Mutating a nanobody against an L-arabinokinase-like protein

The target is an L-arabinokinase-like protein from Mesangiospermae, possibly a single domain of it.

Target sequence: MVGIEQKGDGVRKHRPLVFAYYVTGHGFGHATRVVEVVRHLINAGHIVHAVTGAPDFVFTSEIQSPRLFIRKYSETAVVPRDSILTTEVEWLKSIKADLVVSDVVPVACRAAADAGIRSVCVTNFR

Starting nanobody, numbered sequentially along the chain: QVQLQESGGGLVQAGGSLRLSCAASGSSLSDYIVGWYRQAPGKEREFVAGITLNDYTLYADSVKGRFTISRDNAKNTVYLQMNSLKPEDTAVYYCAVITRALSLESIRKASSYNYWGQGTQVTVSS

Predicted structure:
Amino acid sequence: MVGIEQKGDGVRKHRPLVFAYYVTGHGFGHATRVVEVVRHLINAGHIVHAVTGAPDFVFTSEIQSPRLFIRKYSETAVVPRDSILTTEVEWLKSIKADLVVSDVVPVACRAAADAGIRSVCVTNFR
Amino acid sequence: QVQLQESGGGLVQAGGSLRLSCAASGSSLSDYIVGWYRQAPGKEREFVAGITLNDYTLYADSVKGRFTISRDNAKNTVYLQMNSLKPEDTAVYYCAVITRALSLESIRKASSYNYWGQGTQVTVSS
Repeated sequence: MVGIEQKGDGVRKHRPLVFAYYVTGHGFGHATRVVEVVRHLINAGHIVHAVTGAPDFVFTSEIQSPRLFIRKYSETAVVPRDSILTTEVEWLKSIKADLVVSDVVPVACRAAADAGIRSVCVTNFR
Repeated sequence: QVQLQESGGGLVQAGGSLRLSCAASGSSLSDYIVGWYRQAPGKEREFVAGITLNDYTLYADSVKGRFTISRDNAKNTVYLQMNSLKPEDTAVYYCAVITRALSLESIRKASSYNYWGQGTQVTVSS
């Protein structure tokens, strides 16, 4: 008996890819555009850690999947900048991230480089 | 709806080992985050171990180095290997799953879990 649940054509692909998707916390409209991209990644079978200052409900009201994780990101004056970078590098390694996506979050690309992980900068070209 | 059945509990001498199994029916465990919890008489249910879809694992401090959580997707089963058992490990052990988006830290919270098994008794004699 063969399960047809989420295996596609009966040949199971390798493990899902793990994305760390960094999103600025400024303005809910920007975050909601990111939600559409994240939904697509989740539907393709990937795991996404959305790293954001936006409220959790921006994502959790739209996506009901155990493949989505929300991580709060805060850049504050009480935490040294190098400490923030070190924290993000260690975290990226701990989740075994395959790709870092930076939606206008500068520390994300630097942390990806330091962790040896590929990154993509999503910019506004409109 | 997923249904969960724990097995493998029993009576064991201190220093001994047991392997608990959490078998699922009605859905594939490969699509869920799975956690083990335990409850001793008169105490609150406490987190023991968790495993994500990409095999990221978490442990309670009290069991680190002694317990190992693992997944066998072909058998639709999650295991908890318990070594170096102590009388303090005596409890009913439950497996449970998360079906929705959350933070990694929420894996340690019982309120995050959607479906629970019936439990299996582990008794460690001195």

All structures and binding effects described here are computed predictions, not measurements.

Q: Against the starting nanobody, the best design so far, how would you categorise the predicted effect of L53F: affinity-enhancing, affinity-reducing or affinity-neutral?

A: Affinity-reducing, by prediction. The mutation puts an aromatic ring in place of a leucine in the nanobody's CDR2 loop. Neither version settles into a reliable position on the target, so there are no trustworthy contacts to explain the drop. L53 stays.

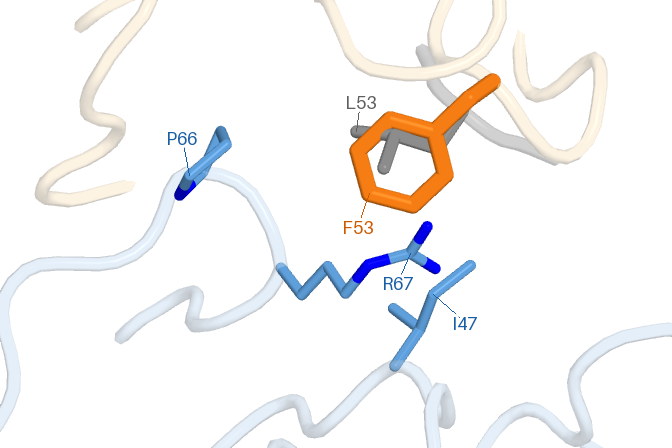
L53F is shown with target residues I47, P66 and R67, with the old side chain gray, the new one orange and the target's residues blue. The close-ups each come from a single predicted structure, whose polar contacts are dashed; the discussion ignores those that don't recur across predictions.

Q: Is the D31Y mutant predicted to gain or lose affinity for the target?

A: It is predicted to lose affinity. A small acidic residue in CDR1 becomes a large, neutral aromatic one. The docking is uncertain both before and after, which leaves the cause unknown. D31 is kept.

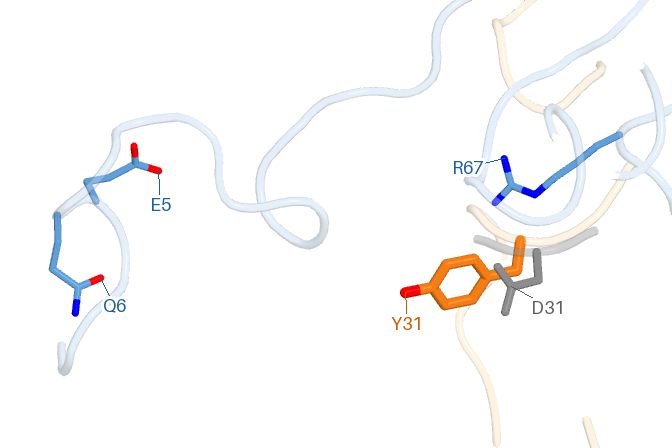
D31Y is shown with target residues E5, Q6 and R67.

Q: Would L53E be expected to help or hurt the interaction with the target?

A: Hurt, in the model. This CDR2 position now carries a negative charge, and again no dependable binding geometry emerges. Leucine fares better than either a ring or an acid, though contacts cannot say why.

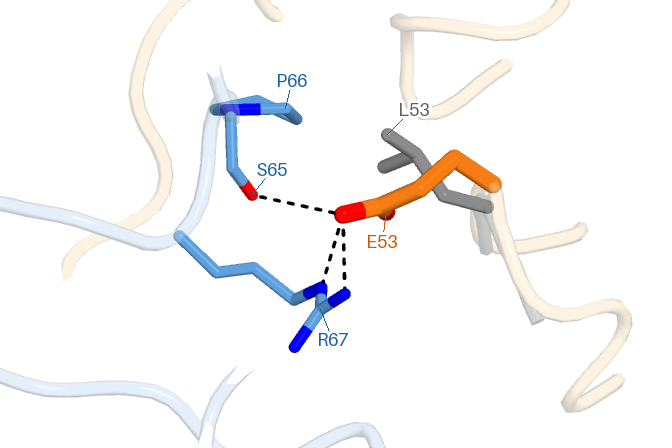
L53E is shown with target residues S65, P66 and R67, with the old binder laid onto the new pose.

Q: Is L104I predicted to be affinity-enhancing, affinity-reducing or affinity-neutral?

A: Affinity-reducing, as computed. This CDR3 mutation preserves size and hydrophobicity but moves the side chain's branch next to the backbone. With the nanobody's placement still unresolved, the loss cannot be traced to any contact. L104 stays.

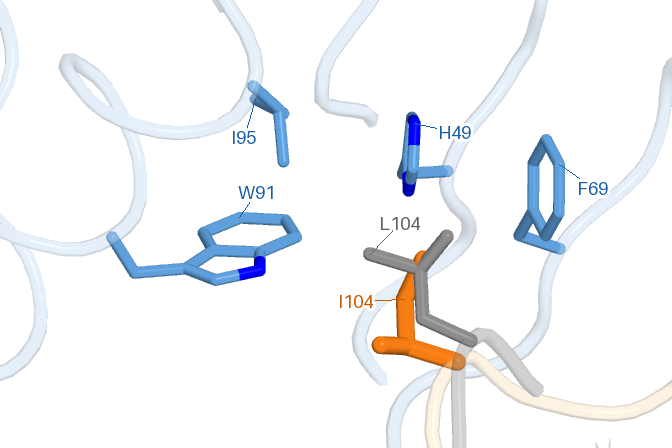
L104I is shown with target residues H49, F69, W91 and I95.

Q: Does the T99V mutant gain or lose predicted affinity?

A: It loses predicted affinity. Valine has nearly the shape of this CDR3 threonine, with a methyl in place of the hydroxyl. The hydroxyl may matter, but neither design docks convincingly enough to show how. The starting nanobody remains the best design so far.

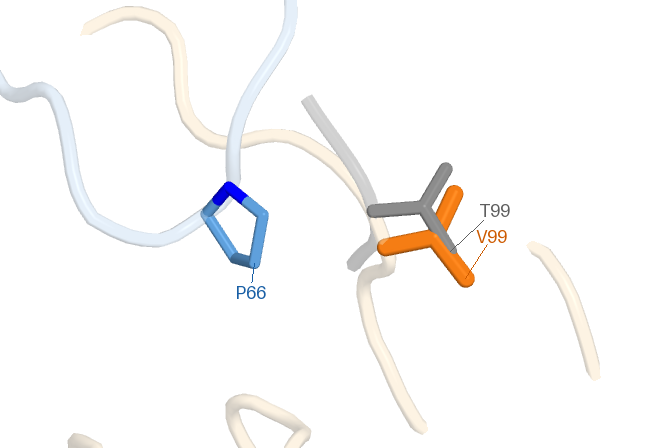
T99V is shown with target residue P66.

Q: Would A101T help or hurt the modelled interaction?

A: Help, and the predicted gain is large. With alanine at this CDR3 position the nanobody has no reliable placement, and with threonine it acquires one. T101 packs against the target's T60, Q64, L68 and I70, where a loop runs between a helix and a strand. Its side chain hydrogen-bonds to the backbone of target I63 and S65, while its own backbone bonds to Q64 and to the backbone of S65.

Threonine probably suits this niche because it offers a methyl for packing and a hydroxyl for the loop's backbone groups, all in a small volume. A101T is carried forward in the new best design so far.

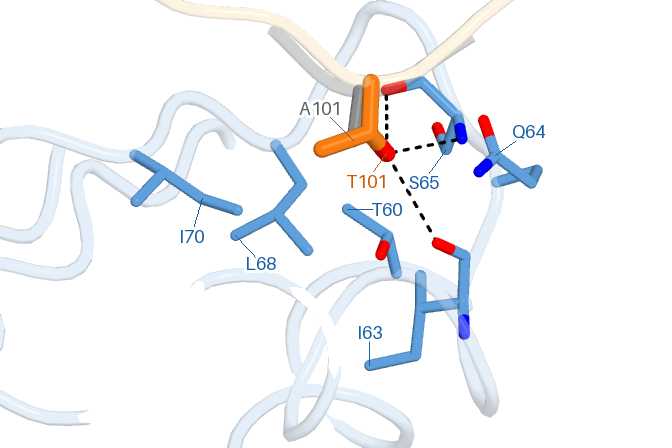
A101T is shown with target residues T60, I63, Q64, S65, L68 and I70.

Q: On the A101T design, how would you categorise L104E: predicted to enhance affinity, reduce it or leave it unchanged?

A: Strongly affinity-reducing, by prediction. The nanobody's L104 lies against H49 and F69, both on target strands, and with glutamate the complex is no longer well defined. In this design, giving up hydrophobic contact with those rings apparently costs more than the acid can recover. The mutation is dropped.

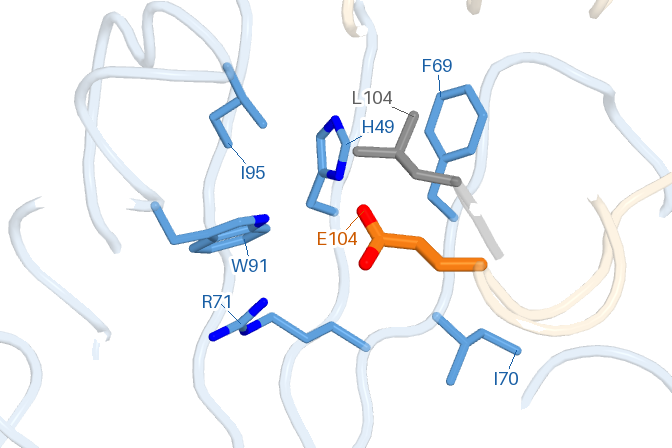
L104E is shown with target residues H49, F69, I70, R71, W91 and I95.

Q: Is the A101T design predicted to gain or lose affinity with I33L?

A: It is predicted to lose a great deal. I33, in CDR1, rests on the target's P66 and F69, and leucine leaves the nanobody without a dependable docking. The two side chains have the same atoms, so the likely issue is how their shapes fit the proline and phenylalanine rings. I33 is kept.

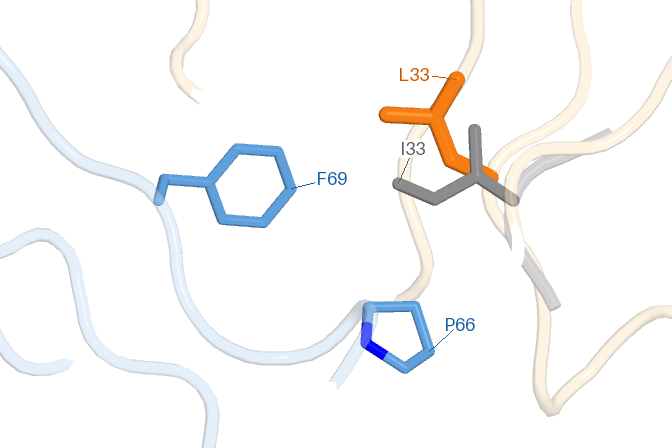
I33L is shown with target residues P66 and F69.

Q: Would I33V be expected to help or hurt the same design?

A: Hurt, by a wide predicted margin. Valine keeps isoleucine's branch near the backbone but is a carbon shorter, and the defined fit against target P66 and F69 disappears. Together with I33L, this suggests that the position needs both the reach and the branching of isoleucine.

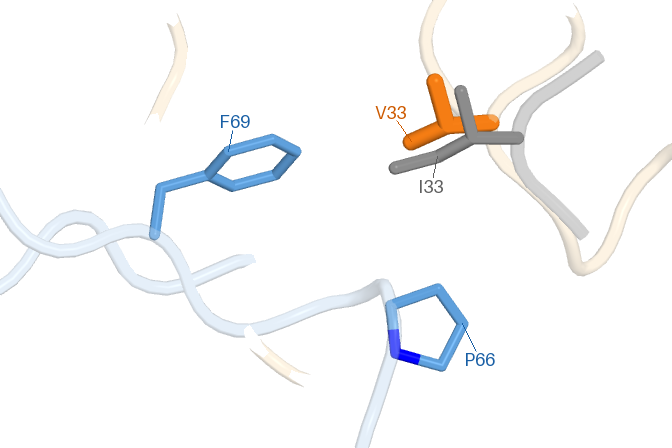
I33V is shown with target residues P66 and F69.

Q: In the A101T design, is T52N predicted to be affinity-enhancing, affinity-reducing or affinity-neutral?

A: Sharply affinity-reducing, as computed. T52, in CDR2, also presses on the target's F69, and the asparagine mutant cannot be placed reliably. Asparagine is more polar and lacks threonine's methyl, so it is plausibly a poorer partner for that ring. T52 stays.

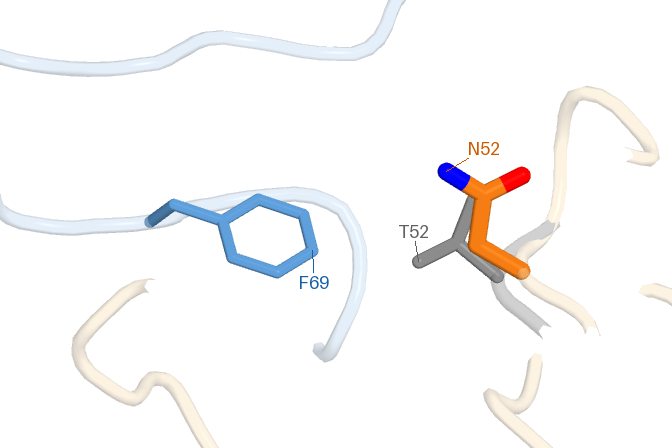
T52N is shown with target residue F69.

Q: With A101T now present, does the L104I mutant gain or lose predicted affinity?

A: It loses predicted affinity, as it did in the starting nanobody, though the drop is less severe than with L104E. Leucine's packing on target H49 and F69 gives way to an uncertain docking. Hydrophobicity alone does not seem to be enough, and branching beside the backbone may fit poorly here. The mutation is dropped.

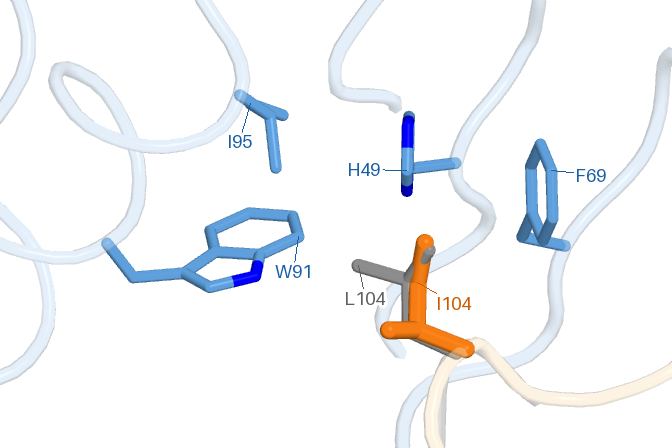
L104I is shown with target residues H49, F69, W91 and I95.

Q: Would S103N help or hurt the A101T design's modelled interaction with the target?

A: Hurt, according to the prediction. The serine in CDR3 only grazes the target's F69 and I70, and the larger asparagine does the same. The contacts therefore do not account for the loss. S103 is kept.

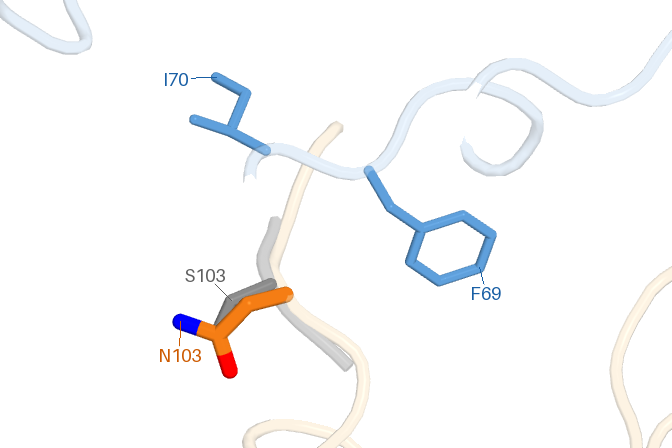
S103N is shown with target residues F69 and I70.

Q: How would you categorise the predicted effect of L102T on the A101T design: affinity-enhancing, affinity-reducing or affinity-neutral?

A: Strongly affinity-enhancing, by prediction. L102, in CDR3, packs on the target's F69 and makes a backbone-to-backbone hydrogen bond with I70. T102 retains both interactions and adds a backbone bond with target L68. Nearby, the nanobody's R100 comes to rest against target Q64.

Since the new hydrogen bond joins backbones, the benefit probably comes from the shape of the loop. Threonine favors an extended conformation, which could help CDR3 lie along the target's strand. A101T/L102T becomes the best design so far.

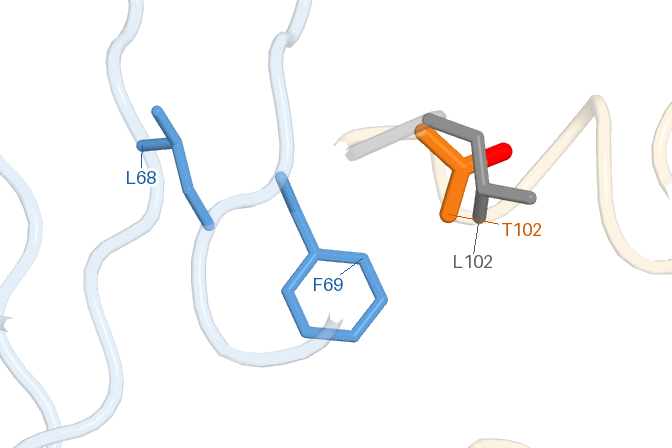
L102T is shown with target residues L68 and F69.

Q: Is the A101T/L102T design predicted to gain or lose affinity with T101L?

A: It is predicted to lose heavily. T101 packs among the target's T60, Q64, L68 and I70 and hydrogen-bonds along the loop from I63 to S65, whereas the leucine mutant has no reliable placement. Leucine is bulkier and has no hydroxyl. The smaller alanine also lacks one and also fares far worse than threonine, which points to a need for hydrogen bonding as well as a close fit. T101 stays.

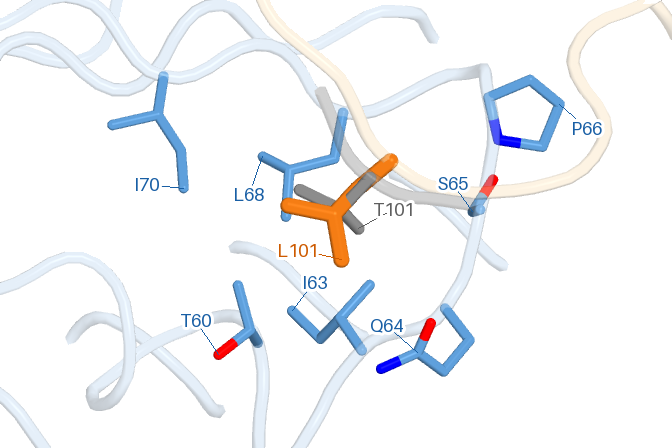
T101L is shown with target residues T60, I63, Q64, S65, P66, L68 and I70.

Q: Would L104E be expected to help or hurt the interaction of the A101T/L102T design with the target?

A: Help, in the model. L104 packs on the target's H49 and F69. E104 leaves H49 but stays on F69, packs against R71 and forms a salt bridge with it, and makes a backbone-to-backbone hydrogen bond with I70. The nanobody's N54, in CDR2, now packs on target V18 and H49 and hydrogen-bonds to H49. Meanwhile, T102 loses its backbone bond with target L68.

The same mutation is strongly unfavorable without L102T, the only difference between the two backgrounds. A reasonable inference is that T102 holds CDR3 where the glutamate can reach the positive charge of R71, while N54 makes up for the contact lost at H49. L104E is carried forward.

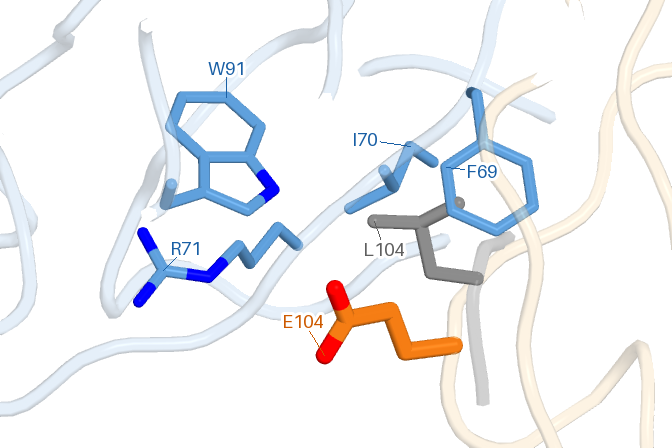
L104E is shown with target residues F69, I70, R71 and W91, with the old binder laid onto the new pose.

The best design overall is A101T/L102T/L104E, which has a confidently modelled interface and is predicted to bind far better than the starting nanobody.

Final sequence: QVQLQESGGGLVQAGGSLRLSCAASGSSLSDYIVGWYRQAPGKEREFVAGITLNDYTLYADSVKGRFTISRDNAKNTVYLQMNSLKPEDTAVYYCAVITRTTSEESIRKASSYNYWGQGTQVTVSS

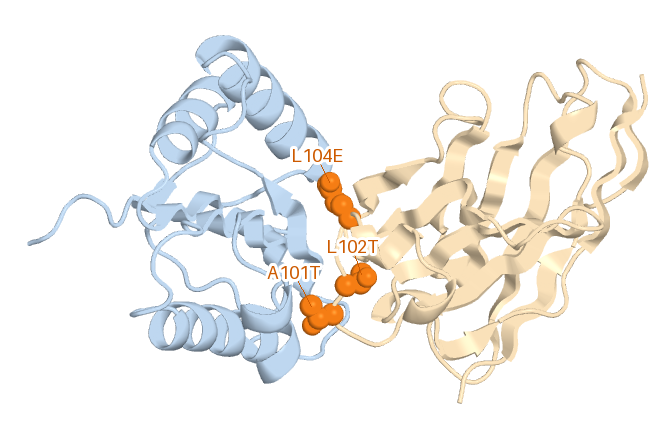
The whole final complex is shown with the target pale blue, the binder pale orange and the side chains that differ from the start as orange spheres.

The predictions favor a binder whose CDR3 anchors in the target's I63 to S65 loop and then follows the strand from L68 to R71. They favor threonine at binder position 101, compact and able to hydrogen-bond to the loop's backbone, and threonine at 102, where the backbone pairs with target I70. Serine is preferred to asparagine at 103, and in the final model it hydrogen-bonds to target D56. Glutamate at 104 complements target R71, but is favored only with T102 in place.

The target's F69 is the hub for packing, met by the binder's I33, T52, Y56, T102, E104 and I107. Beside it, the binder's L53 covers target P66 and R67, while N54 and Y56 hydrogen-bond to target H49 and W91 respectively. N54, Y56 and I107 are never varied, so their importance is inferred from contacts alone.

The predictions disfavor alanine or leucine at binder position 101, leucine or valine at 33, asparagine at 52 and isoleucine at 104. L53F, L53E, D31Y and T99V also fare worse, though only in a nanobody with no settled placement. This surface appears to reward precise shape and well-placed hydrogen bonds more than added hydrophobic bulk.